# Exploring a nanobody against a DUF503 protein

The target is a DUF503 domain-containing protein from Eisenbacteria bacterium.

Target sequence: MFVGIVRIELHVPGASSLKDKRSVVRSLKDRIRERCSAAVAEVDHQDLWQRCALGVVVVSGTSHHIDELLQSVRQQVYSTPGAELLDWQEQRA

Starting nanobody, numbered sequentially along the chain: QVQLVESGGGLVQAGDSLRLSCAASGRTLSLIAMAWFRQAPGKEREFVAAILTIPDKTYYADSVRGRFTISKDNAKNTVNLRMNSLKSEDTAIYYCAAPRNLRLALIGDPSQYSYWGQGTQVTVSS

A model of the two together, with the target as the first chain:
């Protein structure tokens, strides 16, 4: 059993309210959950308009598939209008 | 579990162009970014350029901006550094590097990089 864990720090430069941020972040979380078969939660910066930290966890029977799932998560971040990657902190368990 | 191998160094004249390549092997899907550093004799290793694998975004040291271009070839798992308008100050060993984790504010800090190639010599004569 292989487990991939990543903490993703994001900038949301176009947000002028928490509501604006939540719209962008919710869309990204939904796509990570659905497209990457991942557990995802906002883990920090809940009170900041332009910052978000996501915790993401994936599980697989192979280490290679973990690599593929995490690359897919990175692609969802890239394809999300209004969100920009700041930090990617990955670990394996 | 990632190996990096540089190629394309050599001796050129000031004003010439040169293209360096960095081939990555091993667990390449885990690579978040790749960067070039250089080290002239008697100097500390300095940042040259970096590229994120996703998103496709580039970063340059001020001393090379406008002259050097970093790009990636996903099909070959290679990152290239095209060096135009070379100067004698560009003479150095050029190293390819990749981080294990990424903190963008530290993209130019060599301590953030876990994987390093052997280096390729670039010599620019005047």
């Amino acid at each position: 059993m292989f487990v991939g864990i990543v903490r993703i720090e994001l900038h949301v430069p176009g947000a002028s309210s928490l509501k604006d941020k939540r719209s962008v972040v919710r869309s990204l979380k939904d796509r990570i959950r659905e497209r990457c078969s991942a557990a995802v939660a906002e883990v920090d910066h809940q009170d900041l308009w332009q910052r978000c930290a996501l915790g993401v966890v994936v599980v697989s029977g192979t280490s290679h598939h973990i690599d593929e799932l995490l690359q897919s998560v990175r692609q969802q971040v890239y394809s999300t209008p209004g969100a920009e990657l700041l930090d990617w902190q990955e670990q394996r368990a | 579990q990632v190996q990096l191998v540089e190629s394309g160094g050599g001796l050129v004249q000031a004003g010439d162009s040169l293209r360096l390549s960095c081939a990555a092997s091993g667990r390449t899907l885990s690579l978040i970014a790749m960067a070039w550093f250089r080290q002239a004799p008697g100097k500390e290793r300095e940042f040259v350029a970096a590229i994120l694998t996703i998103p496709d975004k580039t970063y340059y040291a001020d001393s090379v901006r406008g002259r050097f271009t970093i790009s990636k070839d996903n099909a070959k798992n290679t990152v290239n550094l095209r060096m135009n308008s070379l100067k004698s100050e560009d003479t150095a060993i050029y190293y390819c590097a990749a981080p294990r984790n990424l903190r963008l504010a530290l993209i130019g800090d060599p301590s953030q990089y876990s994987y390093w190639g052997q280096g390729t010599q670039v010599t620019v004569s005047s």

All structures and binding effects described here are computed and would need confirming by experiment.

## N101K

What happens when lysine replaces N101 in the nanobody's CDR3? The replacement is predicted to be strongly deleterious. Asparagine rests against target Q89 and hydrogen-bonds to the backbone of E90, whereas the lysine variant has no reliable placement on the target. A long, charged side chain may suit this backbone contact poorly.

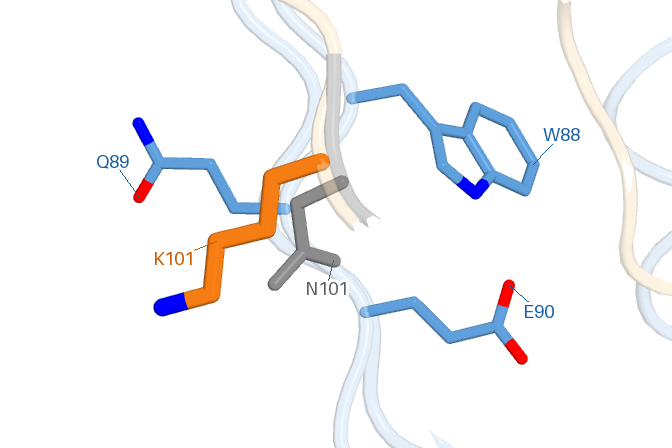
Binder replacement N101K near target W88, Q89 and E90, with the old side chain gray, the new one orange and the target blue. Dashes in these pictures mark polar contacts in a single prediction; only those that persist from model to model count as bonds in the text.

## P55N/R103P

How does the starting design respond to P55N in CDR2 with R103P in CDR3? The pair is expected to reduce affinity sharply. In the parent, P55 meets target Y78 and R103 lies against D87, but the variant's binding mode is uncertain. Proline could distort CDR3, although either replacement may be responsible.

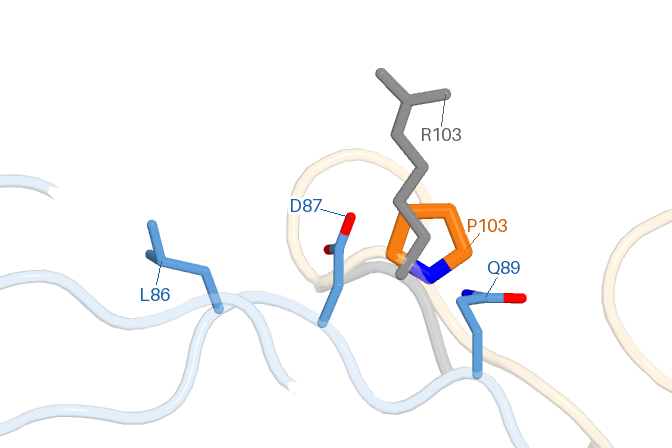
R103P overlaid on the parent's pose, with target L86, D87 and Q89.

## L29Q/N101H

What about L29Q in CDR1 together with N101H? This variant is computed to be highly unfavorable. It alters both the leucine beside the target's helical D67 and the asparagine beside its strand, and no convincing complex emerges. The two effects cannot be separated here.

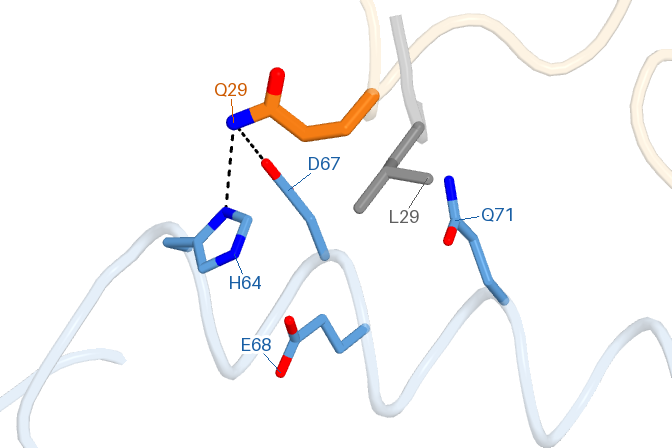
L29Q with target H64, D67, E68 and Q71.

## S30R

Does arginine suit position 30 in CDR1? S30R is expected to enhance affinity. Serine only grazes target D67, while arginine lies along D67 and R92 and forms a salt bridge with E90. Its reach and charge apparently outweigh any repulsion from the positive R92. This variant becomes the parent.

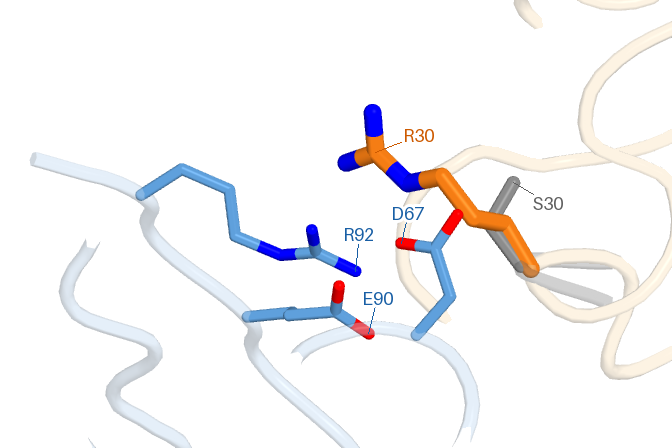
S30R with target D67, E90 and R92.

## R30H

Can histidine stand in for that arginine? R30H is predicted to be deleterious. Shorter and mostly uncharged, histidine just brushes target D67, E90 and R92. The salt bridge to E90 disappears, as does one that the parent makes between binder R103 and target D87. R30 stays.

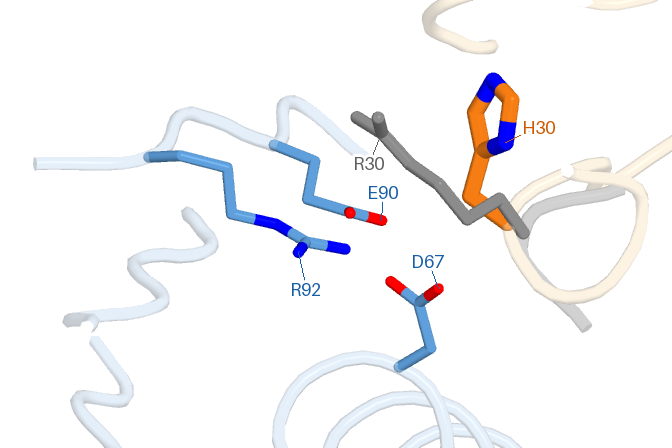
R30H with target D67, E90 and R92.

## L29G

What if the side chain at binder position 29 is removed? L29G is computed to be unfavorable. In this parent, leucine covers target D67 and E68, and its backbone hydrogen-bonds to R74. Glycine makes a backbone bond to Q71 instead, and binder R30 loses its packing against D67. Leucine's shape may help seat this stretch of CDR1 on the helix.

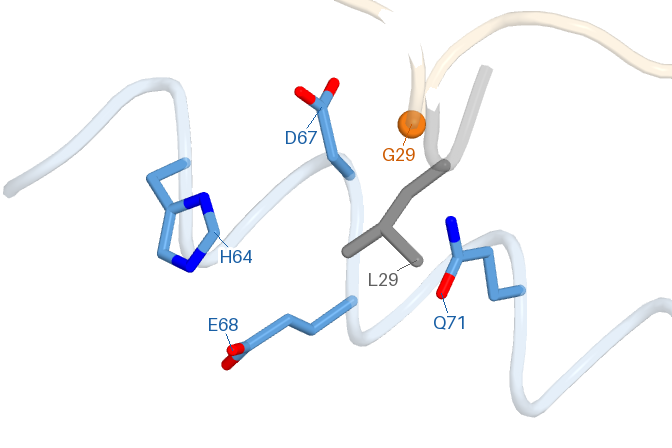
L29G with target H64, D67, E68 and Q71.

## I32V/P55S

How do two smaller residues, I32V in CDR1 and P55S in CDR2, fare? Together they are predicted to be beneficial. Valine keeps isoleucine's contacts with target R74 and W88, and serine keeps proline's with Y78. The differences lie nearby: binder T53 gains a hydrogen bond to R74 and I54 settles against it, while L29 gives up its backbone bond to that arginine.

The loops may fit around R74 better, though neither replacement can be credited alone. Both join R30 in the new parent.

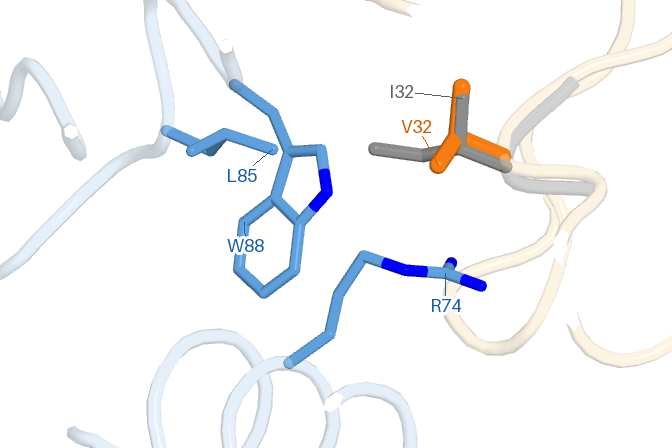
I32V with target R74, L85 and W88.

## L104I

Is isoleucine interchangeable with leucine at CDR3 position 104? L104I is predicted to be severely damaging. Both residues touch target L86 and pair with its backbone, so the local contacts do not explain the result. Elsewhere, the hydrogen bond to target R74 from binder T53 is lost and the one from L29's backbone returns. Leucine is retained.

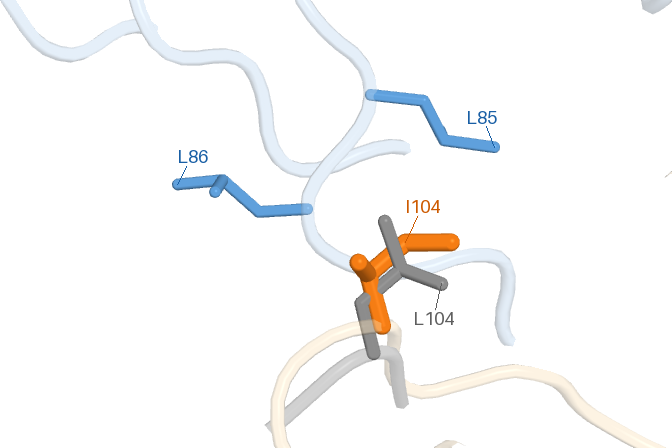
L104I with target L85 and L86.

## R30S/N101S

What does serine do at both binder positions 30 and 101? R30S/N101S is expected to reduce affinity greatly. S101 preserves the contact with target Q89 and the bond to the E90 backbone. S30, however, loses the E90 salt bridge and only skims the surface, and binder L31 loses a backbone bond to target R74. Undoing S30R plausibly contributes, but the share due to N101S is unknown.

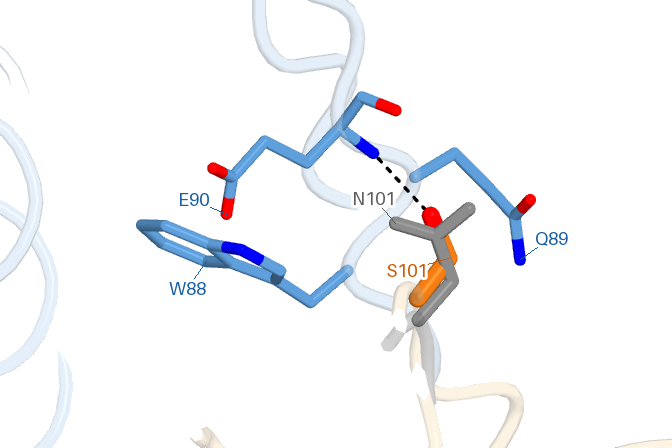
N101S with target W88, Q89 and E90.

## Q112L

What comes of Q112L, farther along CDR3? It is predicted to be advantageous. Neither glutamine nor leucine makes a lasting contact with the target, so the interface offers no direct explanation. An effect on the loop's own conformation is one possibility. L112 is carried into the parent.

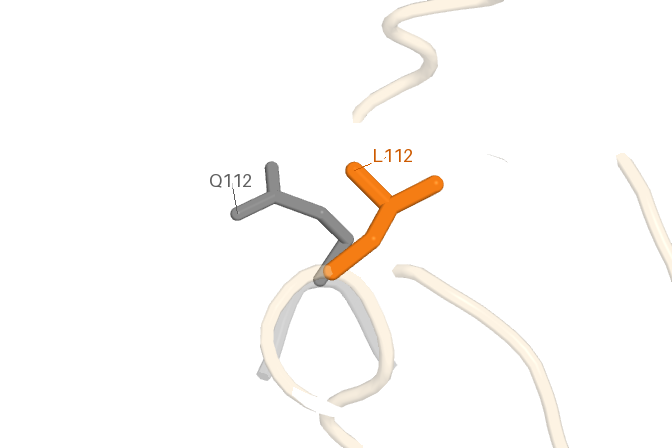
Q112L, with no target residue close enough to be drawn.

## V32Q

Does binder position 32 accept a polar side chain? V32Q is computed to be very unfavorable. Glutamine still lies against target R74 and W88, but binder L31 and T53 lose their hydrogen bonds to R74. Added contacts from L29's backbone to R74 and from L52 to Y78 do not compensate. A compact hydrophobic residue probably fits better beside the tryptophan ring and the arginine's hydrocarbon stem.

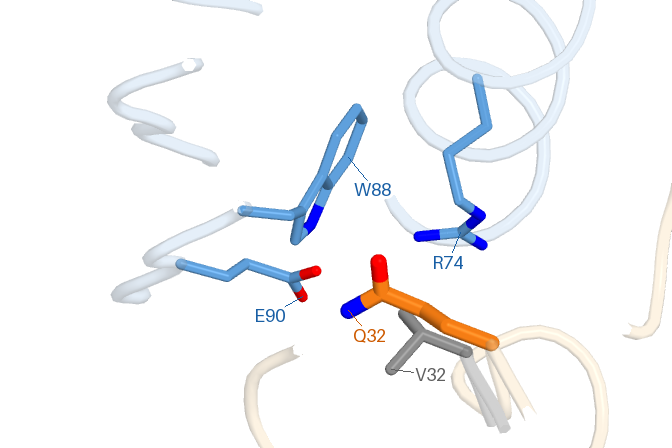
V32Q with target R74, W88 and E90.

## S55M

How does methionine fare at CDR2 position 55? A large loss of affinity is expected for S55M. Like serine, methionine touches target Y78, but the bonds from binder L31 and T53 to R74 again vanish as L29's returns. The longer side chain may shift CDR2 away from its arrangement in the parent, which keeps S55.

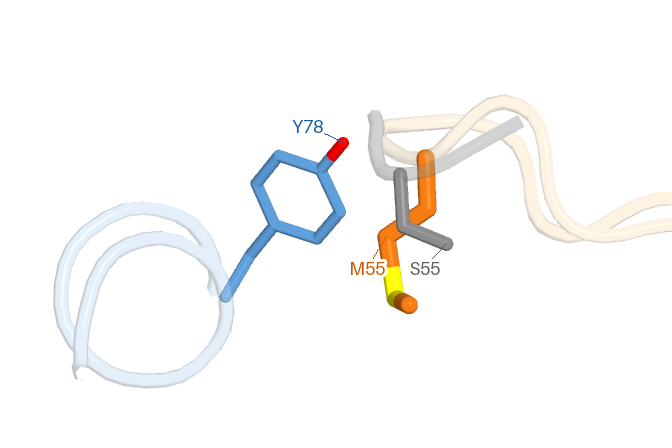
S55M with target Y78.

## N101G

Can binder position 101 do without a side chain? N101G is predicted to be highly damaging. The contact with target Q89 and the bond to the E90 backbone both go, leaving a faint touch on W88. Binder T53 also loses its backbone bond to R74, although L52 now meets Y78. Asparagine's side chain appears to help hold CDR3 against the strand.

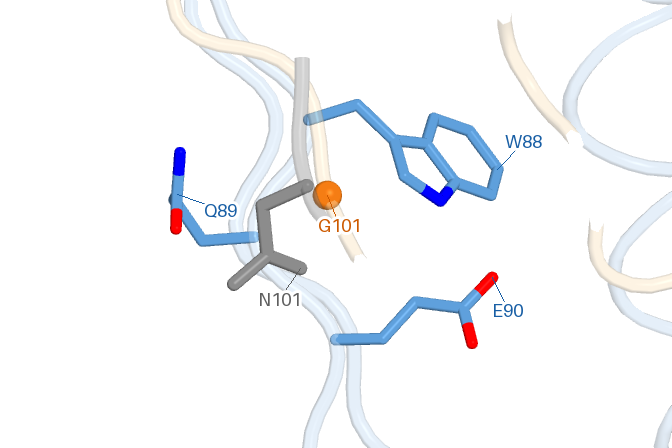
N101G with target W88, Q89 and E90.

## N101H

What does N101H do on its own? It is expected to reduce affinity substantially. Histidine keeps asparagine's interactions and adds packing against target E90. Yet binder L31 and T53 lose their bonds to R74, while L29 bonds to it and L52 reaches Y78, as with V32Q. The ring may satisfy its neighbors at the cost of the fit elsewhere. N101 remains.

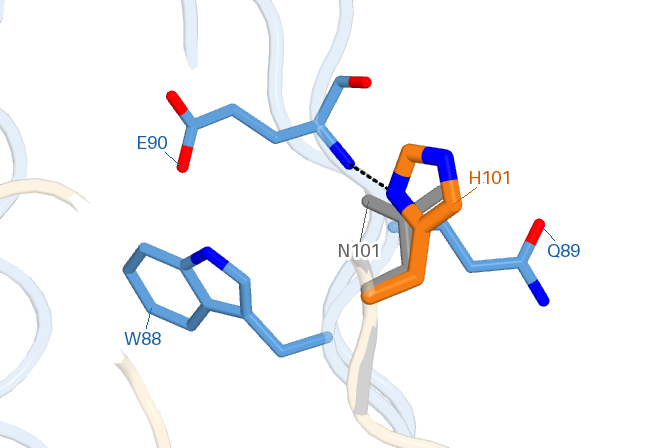
N101H with target W88, Q89 and E90.

## R30K/L31Q

How do the adjacent CDR1 replacements R30K and L31Q behave? The combination is predicted to be strongly deleterious. The parent uses R30 to pair with target E90 and L31's backbone to bond to R74, but the variant cannot be placed with confidence. Lysine keeps the charge without arginine's broad hydrogen-bonding tip, and glutamine might alter the loop's shape. Either could matter.

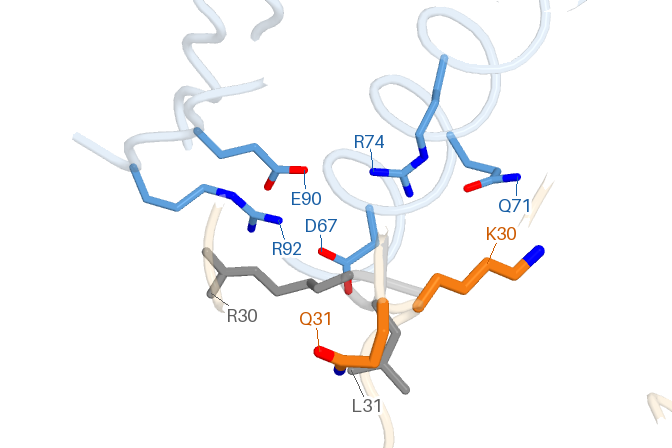
R30K/L31Q with target D67, Q71, R74, E90 and R92.

## L52I/R103F

What follows from L52I in CDR2 with R103F in CDR3? The computed effect is very unfavorable, and no dependable bound arrangement is found. In the parent, L52 has only marginal contact with target Y78, while R103 forms a salt bridge with D87. Phenylalanine cannot supply that charge, a plausible cost, but L52I may also contribute.

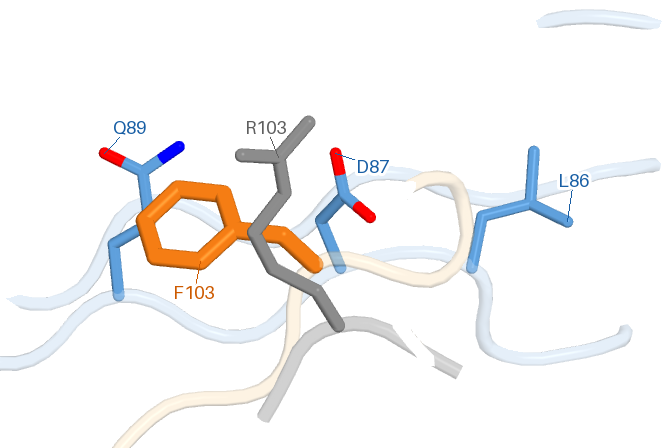
R103F with target L86, D87 and Q89.

## L29Y

Is an aromatic ring suitable at binder position 29? L29Y is predicted to be severely damaging. Leucine sits against target D67, whereas the tyrosine variant's position on the target is unresolved. Taken with L29G, this suggests that the site favors a medium-sized aliphatic side chain.

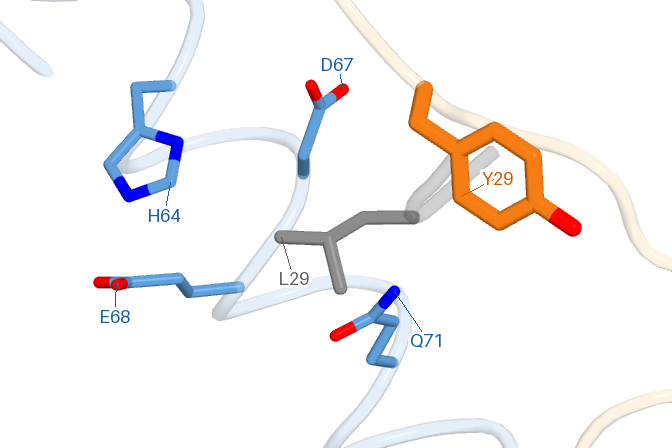
L29Y with target H64, D67, E68 and Q71.

## L104F

How does phenylalanine compare with leucine at binder position 104? L104F is expected to reduce affinity considerably. It retains the packing and backbone bond with target L86 and also reaches L85, while binder L102 gains contact with W88. These additions do not explain the decline. As with L104I, leucine's particular shape may matter, and the parent is kept.

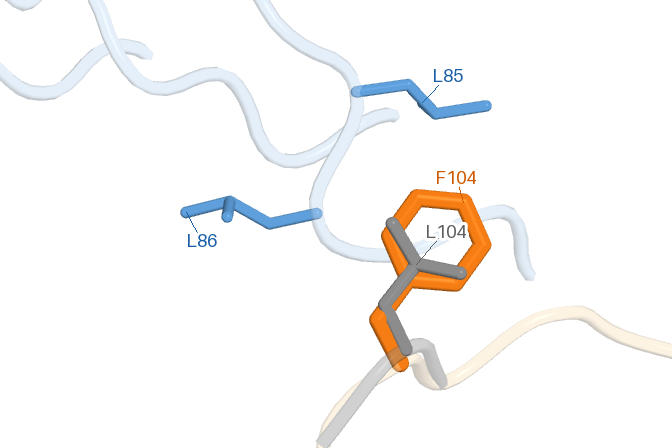
L104F with target L85 and L86.

## The resulting design

The best design carries S30R/I32V/P55S/Q112L. It is predicted to bind far better than the starting nanobody, with a confidently modelled interface.

Final sequence: QVQLVESGGGLVQAGDSLRLSCAASGRTLRLVAMAWFRQAPGKEREFVAAILTISDKTYYADSVRGRFTISKDNAKNTVNLRMNSLKSEDTAIYYCAAPRNLRLALIGDPSLYSYWGQGTQVTVSS

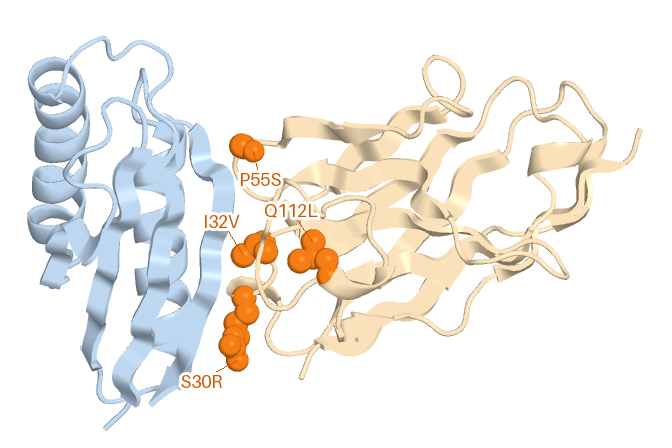
The final complex, with the target pale blue, the binder pale orange and side chains that differ from the start as orange spheres.

## What this target wants from a binder

The predictions favor a binder that spans the target's helix and adjoining strand. On the helix, target R74 takes hydrogen bonds from binder L31's backbone and from T53, while I54 covers Q71, R74, Q75 and Y78. Around them, the preferred side chains are leucine at 29, a compact hydrophobe such as valine at 32, and a small residue such as serine at 55.

Along the strand, binder L102 and L104 pair with the backbones of target W88 and L86, and N101 bonds to that of E90. Asparagine at 101 and leucine at 104 fare better than every alternative tried. Binder arginines complement the acidic surface: R27 pairs with D67, R30 with E90 and R103 with D87. Leucine at 112 is favored without steady target contact.

The predictions argue against shortening R30, using glycine or tyrosine at 29, placing glutamine at 32 or methionine at 55, and replacing N101 or L104. Keeping or even adding local contacts is no guarantee of better predicted affinity, particularly when the hydrogen bonds from T53 to target R74 are lost.